Nanobody designs against a Microbacteriaceae DUF1801 domain-containing protein

Target sequence: MNSTKPSTPDQFFAGLPSGAKVALERLRAVIRTAVPEAEEVLGYGIPTYRLAGKPLVSLGAASKHLSLYVMDTAFADTHAERLAGFDASGGAIRFTPAAPLPADLVQWVVEERVRAVTAA

Starting nanobody, numbered sequentially along the chain: QVQLQESGGGLVQPGGSLRLSCAASGSTSPPDFMGWYRQVPGKERELVATINIFGGTEFADSARGRFTISRGNAKNTVYLQMNNLKPEDTAVYYCWSLFMSSSEGKTWGQGTQVTVSS

Backbone model:
């Protein structure tokens, strides 16, 4: 245990500041419930969820905000009406521990990604 | 719009080192992800290393322990330090970037040749 850089998703979450950890652990739980068969890995250096090797979403933590990365950079344009009121652009939906994403939104995002990768 | 400029490739003897550089231009914010893929003729491109805007990294098994990846202070430049190079590292190395906050998405550089030959 001589490295502070995470090499697993569990290590990533363990290294987060308290507020960010609570907020992202909530998203982790929603994702795992919505797609229990998805593989959780440390892709791109962050928790990434894949179905049959295809990426669904990833979780990012910056100094001033958290991100739900939707692995489709057209997503915010495609779903602009549904994402109205959220801080979304491209494939990124940004939030803070003080203003968490609703669980039903996260579930919907993940389900849209599952449909996209299984329809292909 | 976003353009990637690669440099640093060349011919080197086995055991030698090279440092590849890549700069992203054409955007006011840095890419969320940058990194390197490589391609040997007749094969698909393969991951070498990725670094995200937060400093997290991912390496292919073949690169782990020999290569390091870093971003410049402005985070729009990525560097790949390749040490203890072997003939099997010979390939065209492609810089890669991804902006998650825009529909522009993924961009590839033109590639730079690395040749490791005794």

None of these binders was made or tested, and all structures and binding effects are predictions.

In the model, F54V/L98V/S103D appeared to compromise binding severely, leaving no reliable pose. The binder's F54, in CDR2, had rested against target G60, A61, A62 and Y69, while L98 and S103 in CDR3 only grazed the target. Valine may have been too short to replace the ring, but the substitutions were not tried separately.

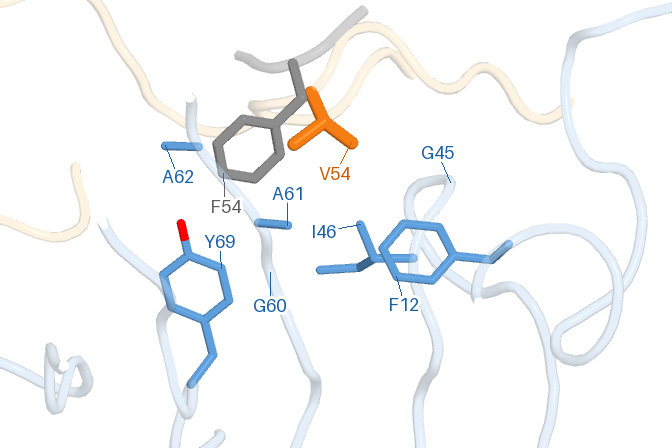
F54V laid onto the earlier pose near target A61, A62 and Y69, with old side chains gray, new ones orange and target residues blue. The close-ups each come from a single predicted structure, whose polar contacts are dashed; the discussion ignores those that don't recur across predictions.

The predicted consequence of S101D/S102R, in CDR3, was stronger binding, and this mutant became the running best. Binder position 101 kept its backbone hydrogen bond to target S89 but lost its bond to R94. R102 brushed target S89 and G91 as well as T73 and G90, and the binder's S103 gained a backbone hydrogen bond to target T73, which suggested a better-seated loop.

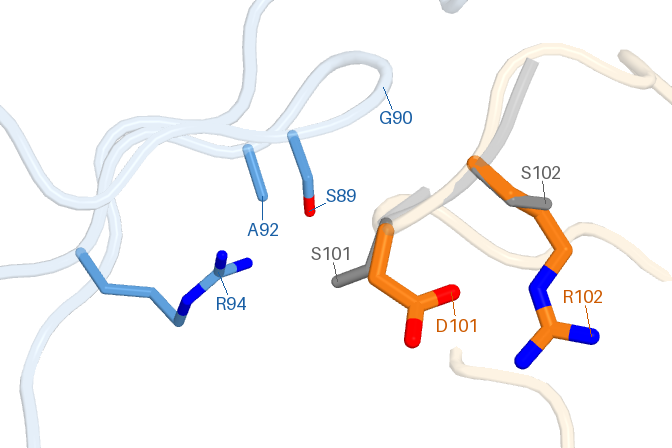
S101D/S102R beside target S89, G90, A92 and R94.

F54G/G56R/E58D, all in CDR2, was expected to weaken the complex greatly, and its placement was uncertain. Glycine removed the ring lying against target A61 and A62, and arginine added bulk near target Y44 and G45. Aspartate shortened the binder's E58, which had hydrogen-bonded to the target's Y44 backbone. Any of these could have been responsible.

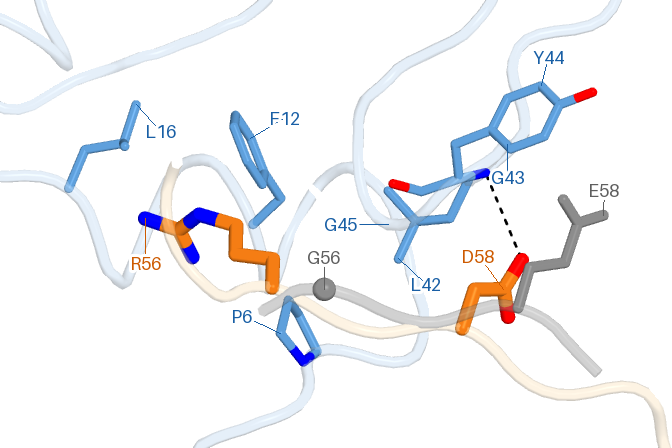
E58D and G56R near target L42, G43, Y44 and G45.

F54L/L98M appeared roughly neutral for predicted binding and was not kept. The binder's L54 only skimmed target A61, and its D32, in CDR1, lost a hydrogen bond to target Y69. In CDR3, however, M98 settled against target T73 and S103 bonded to target D77, so gains and losses may have cancelled.

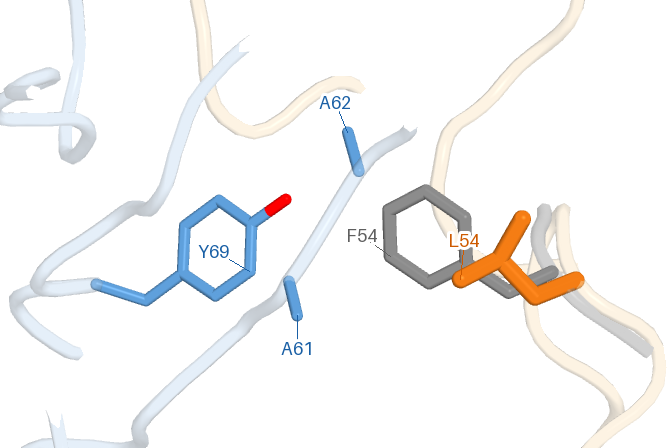
F54L beside target A61, A62 and Y69.

The computed result of F33M/R102S/S103H was much weaker binding, without a dependable pose. The binder's F33, in CDR1, had nestled against target Y44, I46 and Y69, a patch that probably suits a flat ring better than a flexible methionine. The CDR3 substitutions near target T73 could also have contributed.

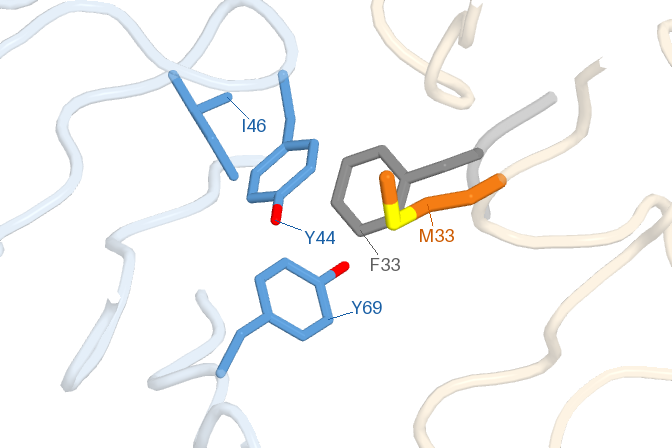
F33M among target Y44, I46 and Y69.

G55L/T57S, in CDR2, was predicted to weaken the complex sharply. The binder's G55 had made a backbone hydrogen bond to target K5, whereas leucine held no lasting contact. S57 stayed loosely near target K5 and G45, as threonine had. The binder's F54 gained contact with target G60, evidently without compensating.

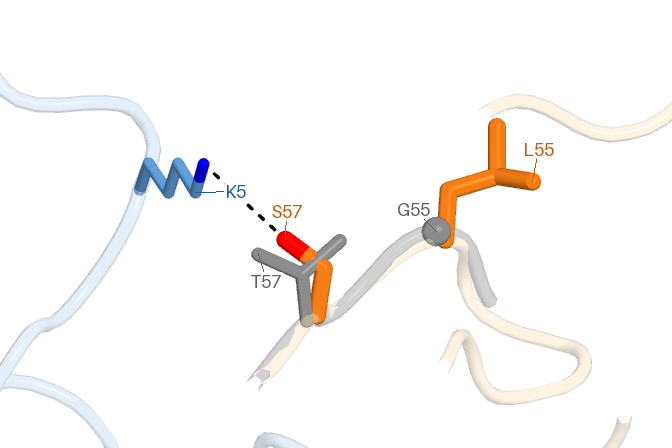
T57S and G55L near target K5.

According to the model, F99D/E104T compromised binding heavily. Both CDR3 positions only brushed target T73 before and after, and the binder's D101 even gained a salt bridge to target R94. The contacts did not explain the loss.

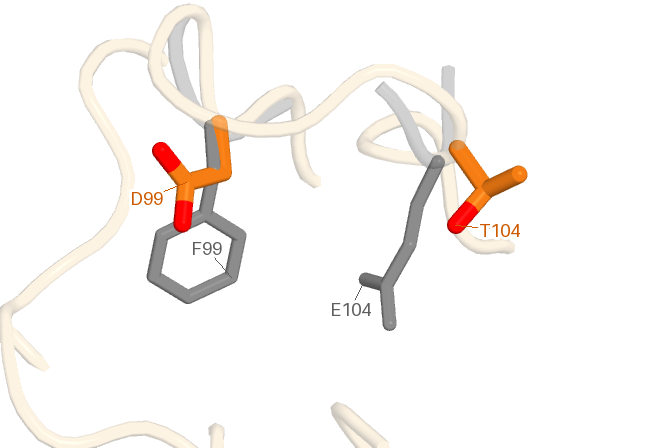
E104T and F99D, with no target residue close enough to draw.

The predicted effect of F54H/G56D/D101R was a large loss of binding, with no trustworthy pose. The mutant put a more polar ring beside target A61 and A62 and an acid near target Y44 and G45. It also placed a positive charge in CDR3 near target R94, where repulsion was plausible.

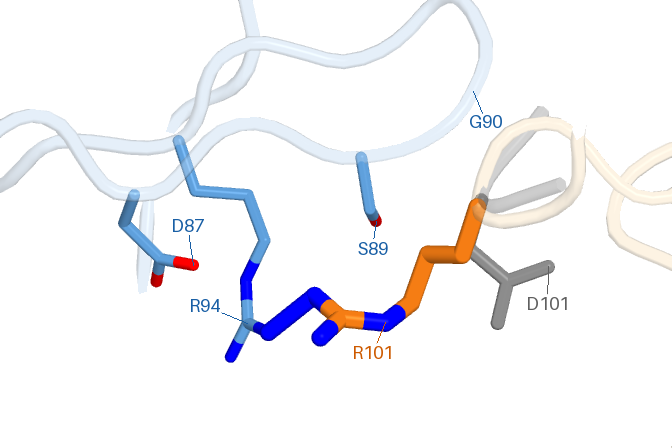
D101R near target D87, S89, G90 and R94.

F33I/G56Y/R102T was expected to destabilize the complex badly, and could not be placed reliably. Branched isoleucine replaced the ring against target Y44, I46 and Y69, and threonine shortened the CDR3 side chain near target G90. Tyrosine replaced the binder's G56, where room or backbone flexibility may have been needed.

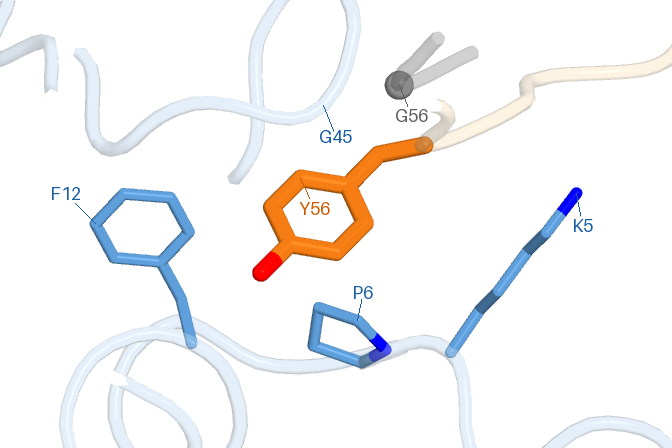
G56Y near target K5, P6, F12 and G45.

D101P/S103R, in CDR3, appeared to reduce predicted binding. P101 added a backbone hydrogen bond with target G90, and R103 lay against target A74 and formed a salt bridge with D77. Yet the binder's M100 lost its contact with target T73 and its backbone bond with A92. Its seating may have mattered more than the new interactions.

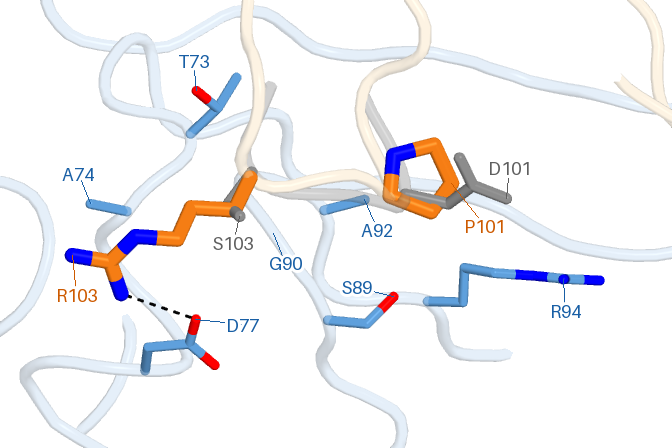
S103R and D101P beside target A74, D77, S89 and G90.

The modelled consequence of E58S/D101Y/R102H was far weaker binding. The binder's Y101 hydrogen-bonded to target S67 and lay against S89, A92 and R94, while H102 remained peripheral. In CDR2, short S58 lost glutamate's hold on target G43 and the Y44 backbone, and G55 lost its bond to target K5. These losses probably outweighed the tyrosine's gains.

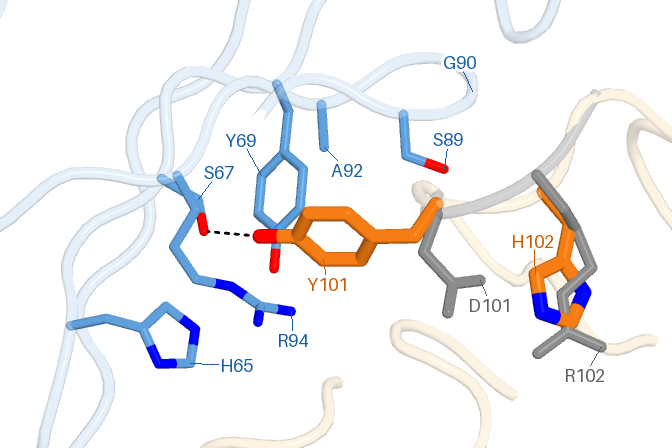
D101Y/R102H near target S67, Y69, S89, A92 and R94.

G56S/D101P/E104R was predicted to weaken the complex greatly, and no convincing pose emerged. The mutant again gave a side chain to binder position 56, near target Y44 and G45. It also stiffened CDR3 beside target S89 and reversed a charge near target T73. The cause could not be isolated.

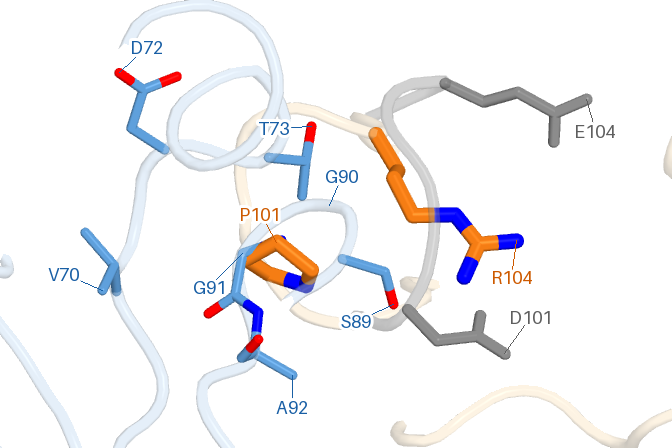
D101P/E104R laid onto the earlier pose near target T73, S89, G90 and G91.

In the prediction, F99Y/R102K/G105Y, all in CDR3, appeared to damage binding severely, leaving the pose unresolved. The first two were conservative changes at lightly contacting positions. The binder's G105, though, had made a backbone hydrogen bond to target T73, which a bulky ring might have disturbed.

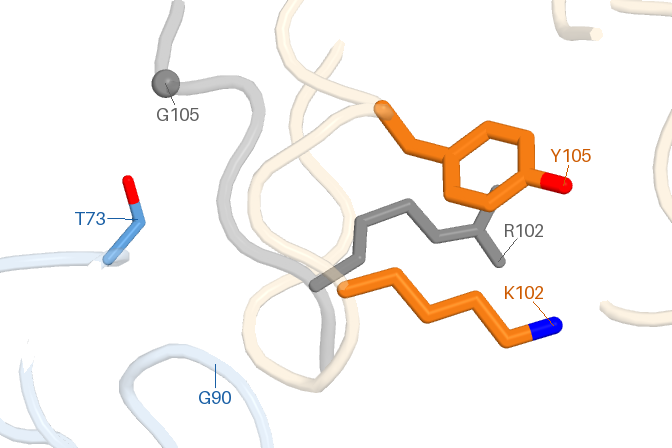
R102K/G105Y near target T73 and G90.

The computed consequence of F54L/G55K/L98M was stronger binding, making it the running best. Since F54L/L98M alone had been about neutral, G55K made the difference in this background, although the contacts did not show why. The binder's K55 merely grazed target K5, without the earlier backbone bond. L54 lightly touched target M1, A61 and A62, and M98 skimmed target M71 and T73, while the binder's T50 loosened against target Y44.

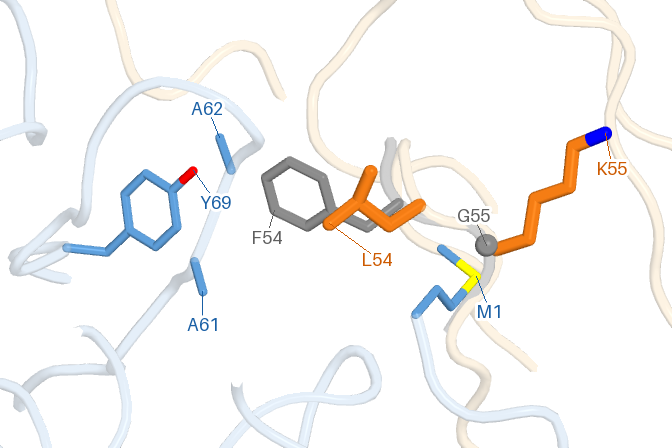
F54L/G55K near target M1, A61, A62 and Y69.

T50V/F99Y/E104N was expected to strengthen the complex and was carried forward. In CDR2, V50 sat firmly against target Y44, which threonine had only brushed. Swapping a hydroxyl for a methyl plausibly suited the aromatic ring. The binder's Y99 and N104 still only grazed target T73, but their contribution could not be excluded.

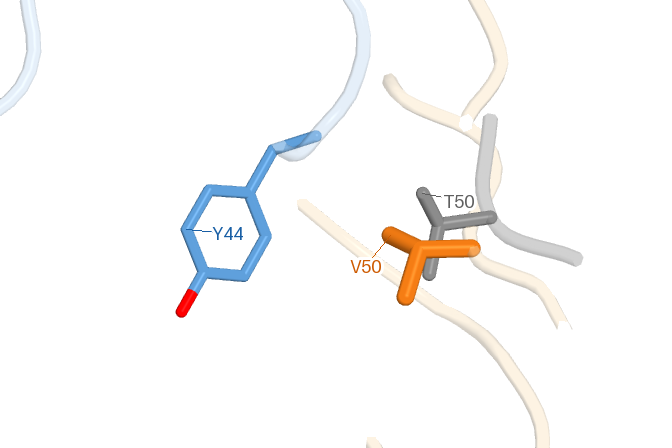
T50V beside target Y44.

F33L/E58D/G105M appeared to compromise modelled binding drastically, with no credible pose. It altered the binder's ring against target Y44, I46 and Y69 and the glycine bonded to target T73. It also shortened E58, which by now formed a salt bridge with target R50 as well as its bond to the Y44 backbone. Aspartate may have been unable to reach both.

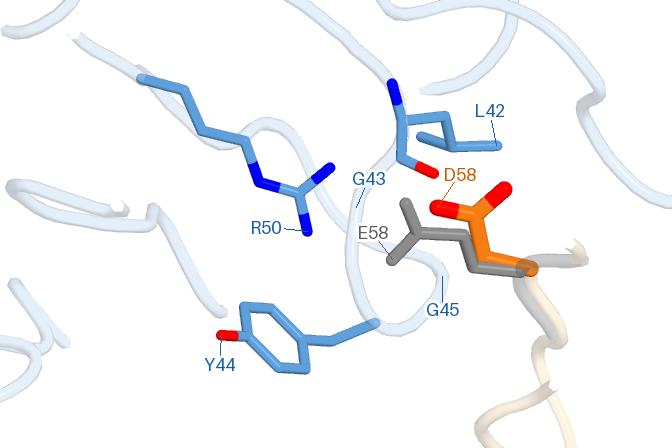
E58D laid onto the earlier pose near target G43, Y44 and R50.

The predicted result of M98L/D101F, in CDR3, was weaker binding. The binder's F101 lay against target Y69, A92 and R94, but L98 only skimmed target M71 and T73, where methionine had by now fitted closely. The binder's M100 again lost its backbone bond with target A92, suggesting that the added contact came at the expense of the loop's fit.

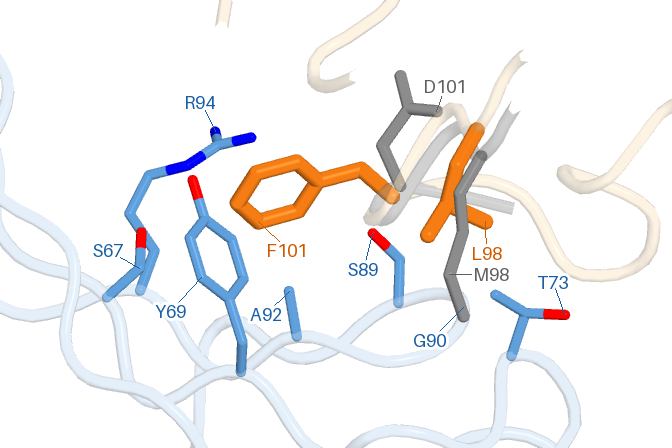
D101F and M98L near target Y69, T73, A92 and R94.

V50T/M100F/R102D was expected to weaken the complex substantially, and its pose was unreliable. It returned a hydroxyl beside target Y44 and reversed a CDR3 charge near target G90. The binder's M100 had fitted against target Y69, M71 and G91 while pairing with the G91 and A92 backbone, and a rigid ring may not have suited that space.

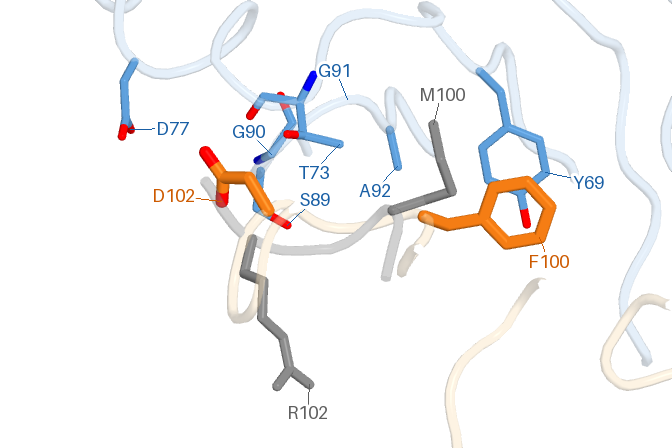
M100F/R102D laid onto the earlier pose near target Y69, G90, G91 and A92.

The best design overall combined S101D/S102R, F54L/G55K/L98M and T50V/F99Y/E104N. Its predicted binding was far better than the starting nanobody's, and its interface was modelled with confidence.

Final sequence: QVQLQESGGGLVQPGGSLRLSCAASGSTSPPDFMGWYRQVPGKERELVAVINILKGTEFADSARGRFTISRGNAKNTVYLQMNNLKPEDTAVYYCWSMYMDRSNGKTWGQGTQVTVSS

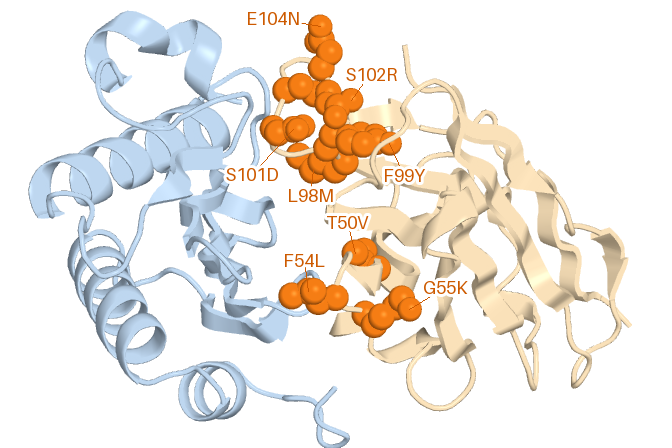
The final complex, with the target pale blue, the binder pale orange and side chains that differ from the start as orange spheres.

The predictions favored a hydrophobic grip on target Y44, I46 and Y69, with an aromatic F33 in the binder touching all of them and V50 and W96 against Y44. The binder's N52 and E58 hydrogen-bonded to the target's Y44 backbone, and the long acidic side chain of E58 also reached target R50. In CDR3, the favored arrangement had flexible methionines at 98 and 100 against target M71, with M100 pairing with the target's G91 and A92 backbone. Around them, the binder's D101 and G105 made backbone bonds to target S89 and T73, and its small, polar S103 bonded to target D77. The binder's K55 and R102 were also in the favored design, despite making only slight contact.

Predicted binding fell in every mutant that replaced the binder's F33, shortened E58, added a side chain at G56 or G105, or replaced D101 or R102 once they were installed. These changes always came with others, so each is a caution rather than an isolated effect. Above all, the predictions did not favor new salt bridges or aromatic contacts gained at the cost of the binder's backbone pairing at M100 or its hold on target Y44.